The target is a carbohydrate sulfotransferase from Acroporidae: MNTRANRTIFSSDSQTQKLFARADARQKLRKKQLKDYCQQHFDQGLPWDRKQRLAHFLIDDEKKFIYCTVPKVASTPLKMILLRLRNDSGLEITGSSVHNPKNWRQLSEYNATELSRRLDTHFKFLFVREPFHRLLSGYRDKFFGKNRIYTNYYRAIIVEAFRPQDLQPVATETNNVTFTEFLTYIVSYSNAWSRNGHWRPVEHICFPCALEFDFIEHFETLEEDVASFLKKTGFDDRVTFPSIPSSRAANEFTQYFAHVPPEVIYRLGEDYRGDFEMFGYQFPGPLKSFLENYAHPK

The starting minibinder is: MYDDEEFEKLINSSSNDKGDYKDLYIEISKTLSEMAKELPSASPRFKRLYDYLLNFLIQMKKFLKKKYGDSFFNF

Folding the sequences together gives this model.
């Protein structure tokens, strides 16, 4: 009569043990891969002369962590989790309240001595995502979301660069920035180091060779990686798991990239090579067929 | 050109955090700096784009100063 209850209990314990074993194995592999990459490449260190490039590092001096926030890798749900771990304000945590500027200290706010001390004492982590999926996510979020500030800025520039006969500086529903125009502008008119954070390589947001990150988490395994992170840090194990529409994402991803010239895909691969190699993502991955007949300049 | 209310409506449904706004503000500032170098020989079309982006940056500065205070601009 208790066989079903015993199976449920054992299945739950076994599932938890398997989760942490997988997460530990992945973490070990990820750190080795990053270390191997950094040993083969010159490391210029942190950009001390350009403190604005440190603006994506969030600090909690009480919990002693440094979180490098990469756009388009579920940063809002993670910030909500980190704020709930504080529970020091009594403030109700919502998606909109998580961005209150009083909630967050940035690494760029410290002088060099205090920054160096915190790099030594604080637990450092980041979340990353496959670079081309991250690019598409940023494009869709900033050009098709409710907040059209990016569309109005980028369309004005893109019309000047690519549409000399278009006299309208403001986007319309039928005359928005295409994905191909966006990608072409990025690789042609901005260097990877200064690119907007929503599409800047993680290499130039988080400086992974300059920091010894304690945890490297992937969007593709977010639920298991967050659970492992909370367990290992002794933080609350309560997590919010985003829904990931796997079949829709795969279909839309290939369709968006099918119209991108192969030369642009290859130039993006070069710009994001560090991100592919440091974090174990394959270039060109599912885009391989788009590049097979392209002879690119080297 | 945006007035204050139009721009506040444009930006106010924010899914952008403070770092996102810093990145965008810096990017627009750099774009305007590069464009300013071309202004003496620029076409009327280019000059209109410059004026549009300058207004965009001015309105964005007002919003960010209101939301984050003057310390936001310590880069």
């Amino acid at each position: 009569m208790n066989t079903r209850a015993n199976r449920t209990i054992f299945s739950s314990d076994s599932q938890t043990q398997k989760l942490f074993a997988r997460a530990d194995a992945r973490q070990k592999l990820r750190k080795k891969q990053l270390k191997d990459y950094c040993q083969q490449h010159f490391d210029q260190g942190l950009p001390w002369d350009r403190k604005q490039r440190l603006a994506h590092f969030l600090i909690d001096d009480e919990k002693k962590f440094i979180y490098c926030t990469v756009p388009k890798v579920a940063s809002t749900p993670l910030k909500m989790i980190l704020l709930r771990l504080r529970n020091d304000s009594g403030l109700e945590i919502t998606g909109s309240s998580v961005h209150n500027p009083k909630n967050w200290r940035q690494l760029s706010e410290y002088n060099a001595t205090e920054l160096s001390r915190r790099l030594d004492t604080h637990f450092k982590f980041l979340f990353v995502r496959e670079p081309f999926h991250r690019l598409l996510s940023g494009y869709r979020d900033k050009f098709f979301g409710k907040n059209r500030i990016y569309t109005n800025y980028y369309r004005a520039i893109i019309v000047e660069a690519f549409r000399p006969q278009d006299l309208q500086p403001v986007a319309t529903e039928t005359n928005n920035v295409t994905f191909t125009e966006f990608l072409t502008y990025i690789v042609s008119y901005s260097n990877a180091w200064s690119r907007n954070g929503h599409w800047r390589p993680v290499e130039h947001i988080c400086f992974p060779c300059a920091l010894e990150f304690d945890f490297i988490e992937h969007f593709e395994t977010l639920e298991e990686d967050v659970a492992s992170f909370l367990k290992k840090t002794g933080f609350d194990d309560r997590v919010t798991f985003p829904s990931i529409p796997s079949s829709r994402a795969a279909n839309e991803f290939t369709q968006y990239f099918a119209h991108v010239p192969p030369e642009v895909i290859y130039r993006l691969g070069e710009d994001y090579r560090g991100d592919f190699e440091m974090f174990g993502y394959q270039f060109p991955g599912p885009l391989k067929s788009f590049l097979e007949n392209y002879a690119h300049p080297k | 050109m945006y007035d204050d209310e139009e721009f506040e409506k444009l930006i106010n449904s924010s899914s952008n955090d403070k770092g996102d706004y810093k990145d965008l503000y810096i990017e627009i500032s750099k774009t305007l700096s590069e464009m300013a170098k071309e202004l003496p020989s620029a076409s009327p079309r280019f000059k209109r784009l410059y004026d549009y982006l300058l207004n965009f940056l001015i309105q964005m500065k007002k919003f960010l100063k209101k939301k984050y205070g003057d310390s936001f601009f310590n880069f």

All structures and binding outcomes here are computed predictions, and none comes from an experiment.

## Step 1: the start of helix 2

With Lys18Glu, Gly19Asn and Asp23Glu, predicted affinity rises. Glu23 keeps the aspartate's salt bridge to target Arg200 and hydrogen bond to the Gly197 backbone, and its longer chain also rests against Asn196. Binder Glu18 now meets target Pro101, while Asn19 only grazes the surface. Nearby, binder Asp20 gains a salt bridge to target Lys142. Any of these changes could contribute, and the triple mutant becomes the template.

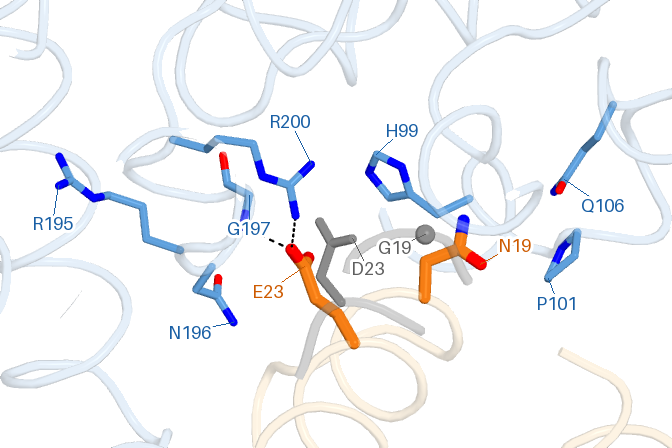
Asp23Glu and Gly19Asn, with old side chains gray, new ones orange, and target residues including Pro101, Asn196 and Arg200 blue. Here and below, any dashes link polar atoms that lie close in one sampled model; only those that persist from model to model count as bonds in the text.

## Step 2: positions 52 and 60

Tyr52Thr with Met60Phe scores below the template. In helix 3, Tyr52 lies against target Ala156, Pro169 and Val170, contacts that the short threonine cannot hold. Phe60 newly reaches target Ile149, but binder Phe7 loses that same partner, so the added ring probably fails to repay the lost packing.

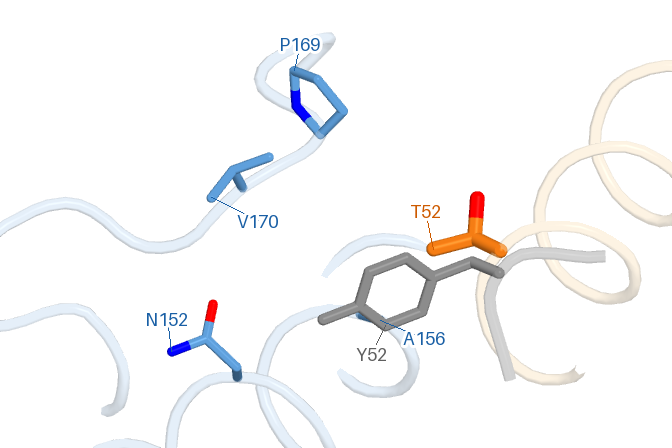
Tyr52Thr beside target Ala156, Pro169 and Val170.

## Step 3: positions 13, 23 and 45

Ser13Met, Glu23Arg and Arg45Leu make the design far less likely to bind, by the model. No reliable complex emerges, so only the old contacts offer clues. Arginine at 23 would face target Arg200 with a like charge. Leucine cannot reproduce Arg45's salt bridge to target Glu160 or its hydrogen bonds to the backbone of Val159, Arg163, Pro164 and Asp166. Either seems a likelier cause than the change at the binder's peripheral Ser13.

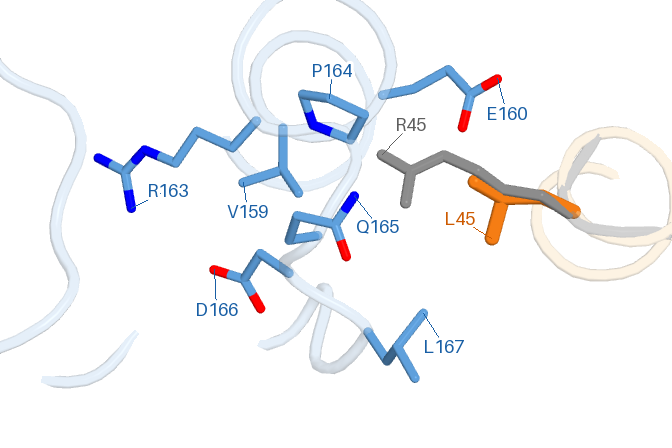
Arg45Leu laid onto the template's pose, near target Val159, Glu160, Arg163, Pro164 and Asp166.

## Step 4: positions 24, 46 and 56

Leu24Val, Phe46Glu and Phe56Trp give a much poorer predicted binder, again without a trustworthy placement. In the template, Leu24 and Phe56 both press against target Ile149 and Tyr153. Valine may underfill this hydrophobic patch while tryptophan crowds it, and Glu46 would put an acid near target Glu160. The three effects cannot be separated.

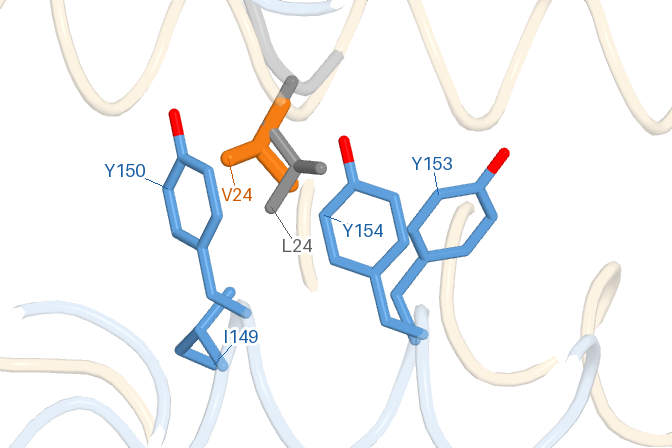
Leu24Val superimposed on the template's pose, with target Ile149, Tyr150, Tyr153 and Tyr154.

## Step 5: neighbours in helix 2

Glu23Asn plus Leu24Ile is expected to hurt badly. Ile24 retains leucine's target partners, Ile149, Tyr150 and Tyr153. The shorter, neutral Asn23 gives up both the salt bridge to target Arg200 and the bond to Gly197. That loss is the more obvious explanation, although a beta-branched isoleucine may also sit less comfortably in the helix.

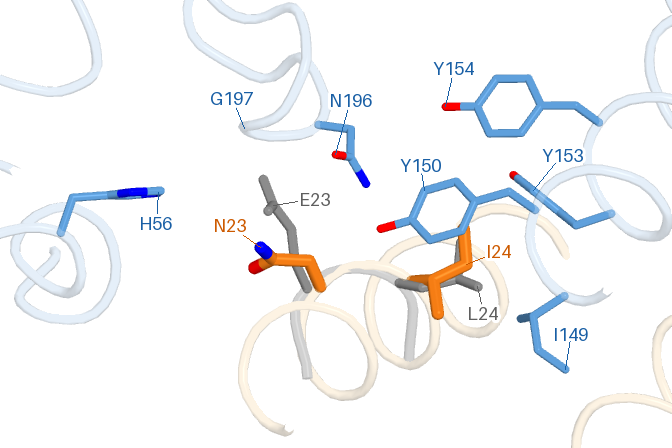
Leu24Ile and Glu23Asn among target Ile149, Tyr150, Tyr153, Asn196 and Gly197.

## Step 6: positions 19 and 56

Under Asn19Gly and Phe56Leu, predicted affinity falls sharply. The Phe56 ring spans target Ile149, Asn152 and Tyr153, whereas leucine reaches only Ile149. Position 19 makes little contact either way, but glycine could loosen the start of helix 2, and nearby binder Asn16 loses its hydrogen bonds to target Lys142 and Asn147. Reduced packing and added flexibility are both plausible causes.

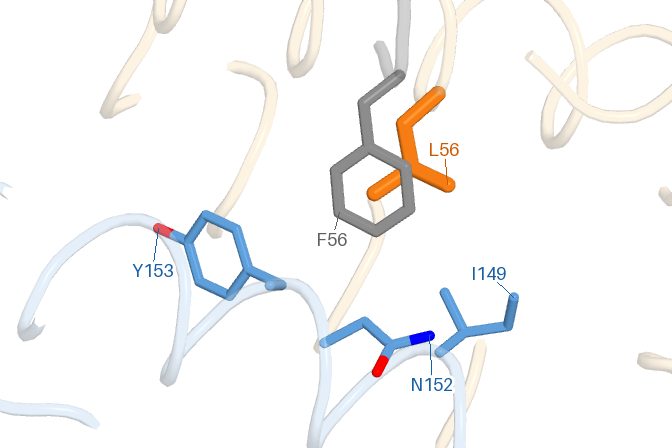
Phe56Leu against target Ile149, Asn152 and Tyr153.

## Step 7: two hydroxyl groups

Tyr2Phe with Ser15Ala scores about level with the template. Each mutation removes a loop hydroxyl and its hydrogen bond, to target Asn152 and Asn147 respectively, though the Phe2 ring still leans on Asn152. These bonds appear to add little, perhaps because water serves as an equally good partner. The template stays as it is.

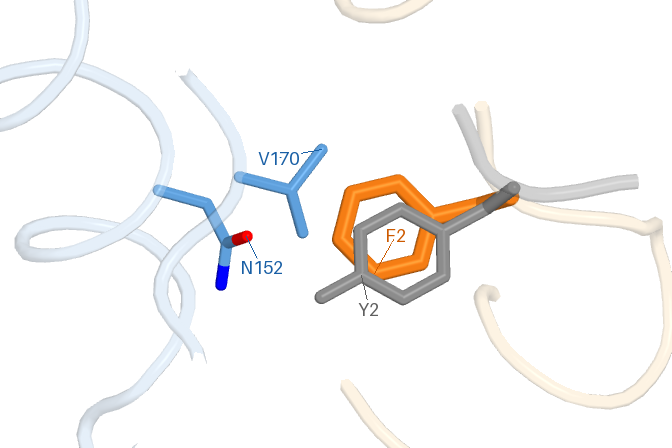
Tyr2Phe next to target Asn152 and Val170.

## Step 8: positions 16, 41 and 59

Asn16Asp, Ser41Asn and Gln59Leu produce a poorer predicted binder. Asp16 turns a hydrogen bond with target Lys142 into a salt bridge and still contacts Asn147 and Tyr150. Binder positions 41 and 59 stay off the interface, while Tyr2, Ser15 and Tyr52 each shed an interaction. One possibility is that binder Asp20 already pairs with that lysine, leaving little for a second acid to gain.

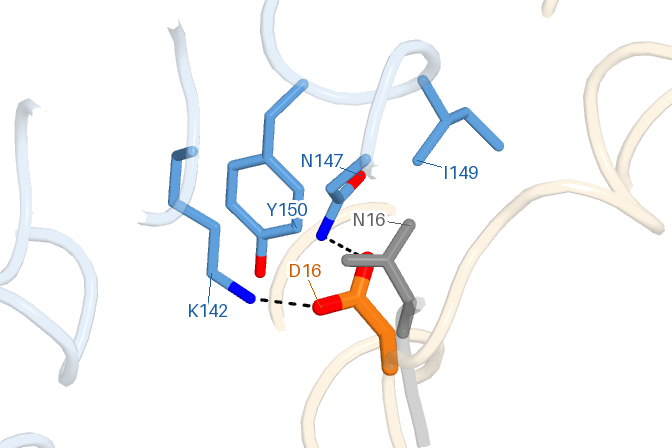
Asn16Asp with target Lys142, Asn147 and Tyr150.

## Step 9: positions 46 and 59

Phe46Tyr together with Gln59Leu is expected to help, and this variant becomes the template. The contacts do not explain why: Phe46 only brushes target Glu160, and neither new side chain holds a lasting contact. An effect on helix 3 itself is conceivable. Gln59Leu also appears in step 8, but never alone, so neither mutation can take the credit.

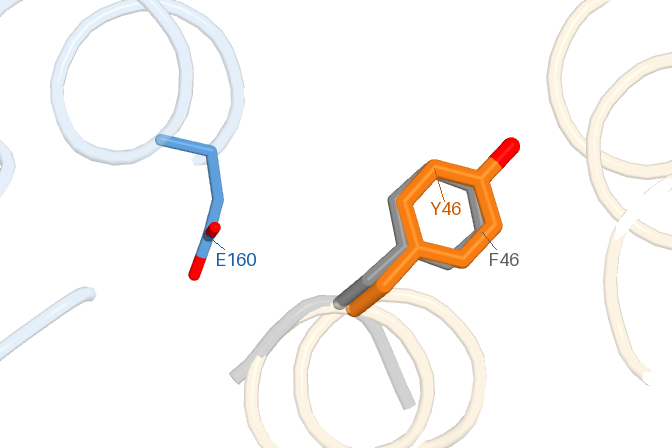
Phe46Tyr near target Glu160.

## Step 10: positions 18, 49 and 53

The combination of Glu18Asp, Leu49Ser and Leu53Ile scores far below the new template. Asp18 still touches target Pro101, and Ile53 keeps target Tyr153 while adding Ala156. Ser49 gains a hydrogen bond to target Glu160 but gives up leucine's packing against Ala156, and binder Arg45 loses its bond to the target's Pro164 backbone. A small polar residue seems a poor substitute for leucine's nonpolar bulk here.

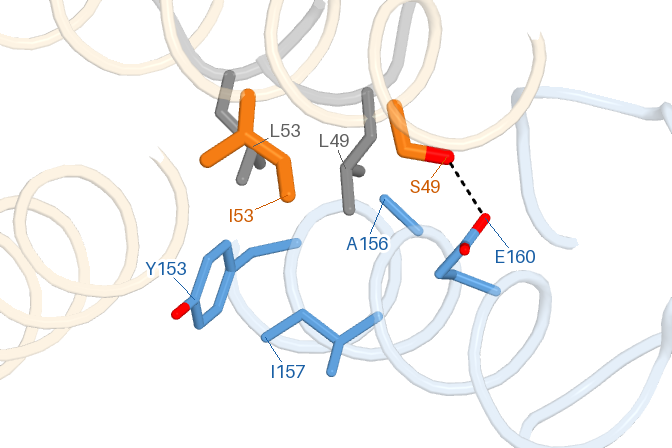
Leu49Ser and Leu53Ile facing target Tyr153, Ala156, Ile157 and Glu160.

## Step 11: the same three positions

With Glu18Asn, Leu49Tyr and Leu53Phe, the design is less likely to bind, by the model. Asn18 remains on target Pro101, and the aromatics actually extend the interface. Tyr49 leaves target Ala156 to bond with the backbone of Asp166 and Gln168, while Phe53 spreads over target Tyr153, Ala156 and Ile157. More contact need not mean a better fit. As in step 10, position 49 loses target Ala156, which hints that this packing matters.

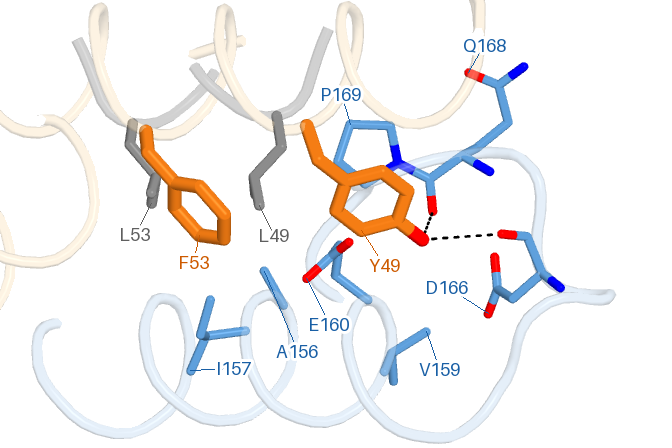
Leu49Tyr and Leu53Phe with target Ala156, Ile157, Glu160, Asp166 and Gln168.

## Step 12: helix 1 and its loop

Phe7Gln and Ser15Asp lower predicted affinity. Glutamine abandons Phe7's contact with target Ile149, and binder Leu10 and Ile11 come away from it too. Asp15 also lands near target Asp141. Thinner hydrophobic cover and charge repulsion could each be responsible.

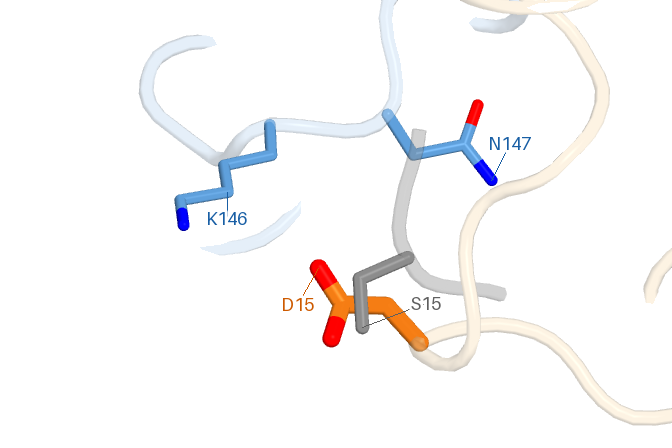
Ser15Asp beside target Lys146 and Asn147.

## Step 13: positions 13 and 16

Pairing Ser13Glu with Asn16Ala is expected to hurt. Glu13 merely skims target Lys146, without forming a salt bridge. Asn16 bonds to target Lys142 and Asn147 and rests on Tyr150, whereas alanine manages only a backbone hydrogen bond to Asn147. Losing the amide is the likelier cost.

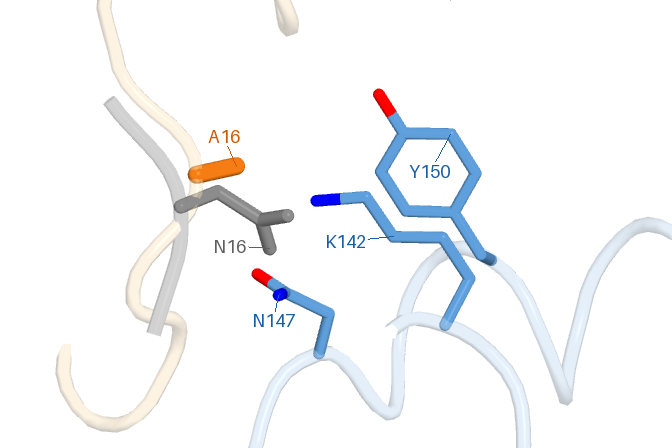
Asn16Ala near target Lys142, Asn147 and Tyr150.

## Step 14: positions 27 and 75

Glu27Arg with Phe75Glu is a far poorer predicted binder. In helix 2, Glu27 hydrogen-bonds to target Tyr154 and Asn196. Arginine bonds instead to the target backbone at Ser194 and Arg195, bringing its positive charge close to Arg200. That repulsion probably matters more than the loss of the terminal Phe75's faint contact with target Gln52.

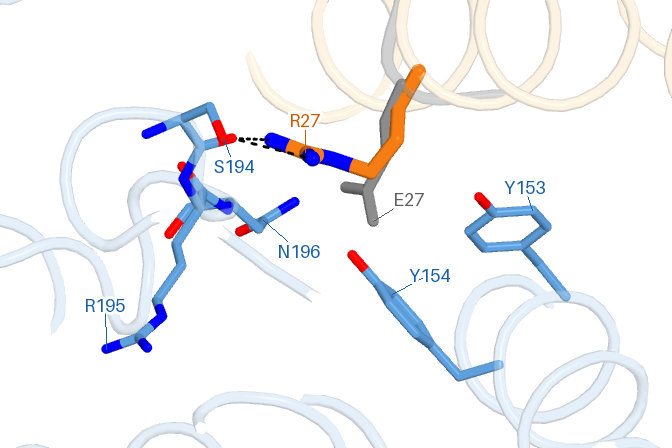
Glu27Arg among target Tyr153, Tyr154, Ser194, Arg195 and Asn196.

## Step 15: positions 14, 19 and 20

With Ser14Tyr, Asn19His and Asp20Tyr, predicted affinity drops steeply. All three rings find surfaces to lie against, but Asp20's salt bridge to target Lys142 and hydrogen bond to His198 disappear. So do Ser14's bond to the target Ile149 backbone and binder Asn16's contacts. Bulky rings seem to disrupt a polar network that suits small side chains.

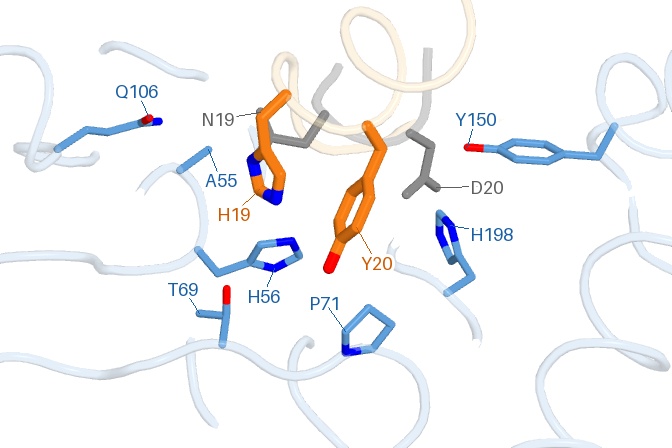
Asp20Tyr and Asn19His with target Ala55, His56, Pro71 and His198.

## The resulting design

The best design is the template from step 9, a far better predicted binder than the start, with a confidently modelled interface. It carries Lys18Glu, Gly19Asn, Asp23Glu, Phe46Tyr and Gln59Leu.

Its sequence is: MYDDEEFEKLINSSSNDENDYKELYIEISKTLSEMAKELPSASPRYKRLYDYLLNFLILMKKFLKKKYGDSFFNF

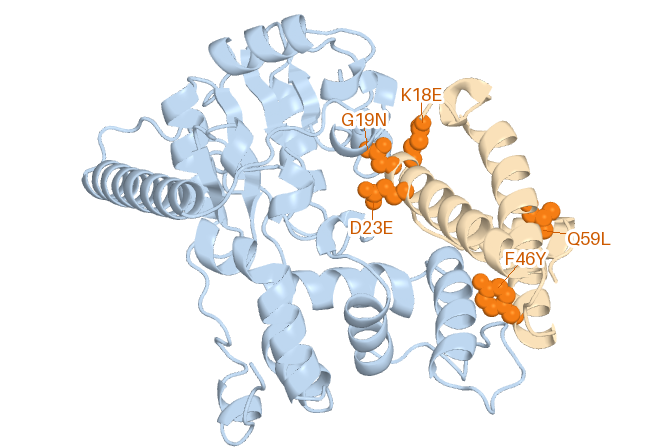
The whole final complex, with the target pale blue, the binder pale orange and side chains that differ from the start as orange spheres.

## What this target wants

Because the mutations come in groups, preferences at single positions are inferences. The predictions favor hydrophobic cover over target Ile149, Tyr153 and Ala156, supplied by binder Phe7, Leu24, Leu49, Tyr52, Leu53 and Phe56. Aromatic rings suit positions 7, 52 and 56, while leucine suits 24, 49 and 53.

Around that patch, they favor matched polar groups. Binder Asp20 pairs with target Lys142, Glu23 with target Arg200, and Glu27 with target Tyr154 and Asn196. A neutral amide at binder position 16 links target Lys142 and Asn147, and binder Arg45 holds target Glu160 and the neighbouring backbone. The hydroxyls at binder positions 2 and 15 look dispensable.

The predictions argue against positive charge near target Arg200, an acid near target Asp141, bulky rings around binder position 20, and shrinking the central hydrophobic side chains. Extra contacts tend not to pay when they displace these existing ones.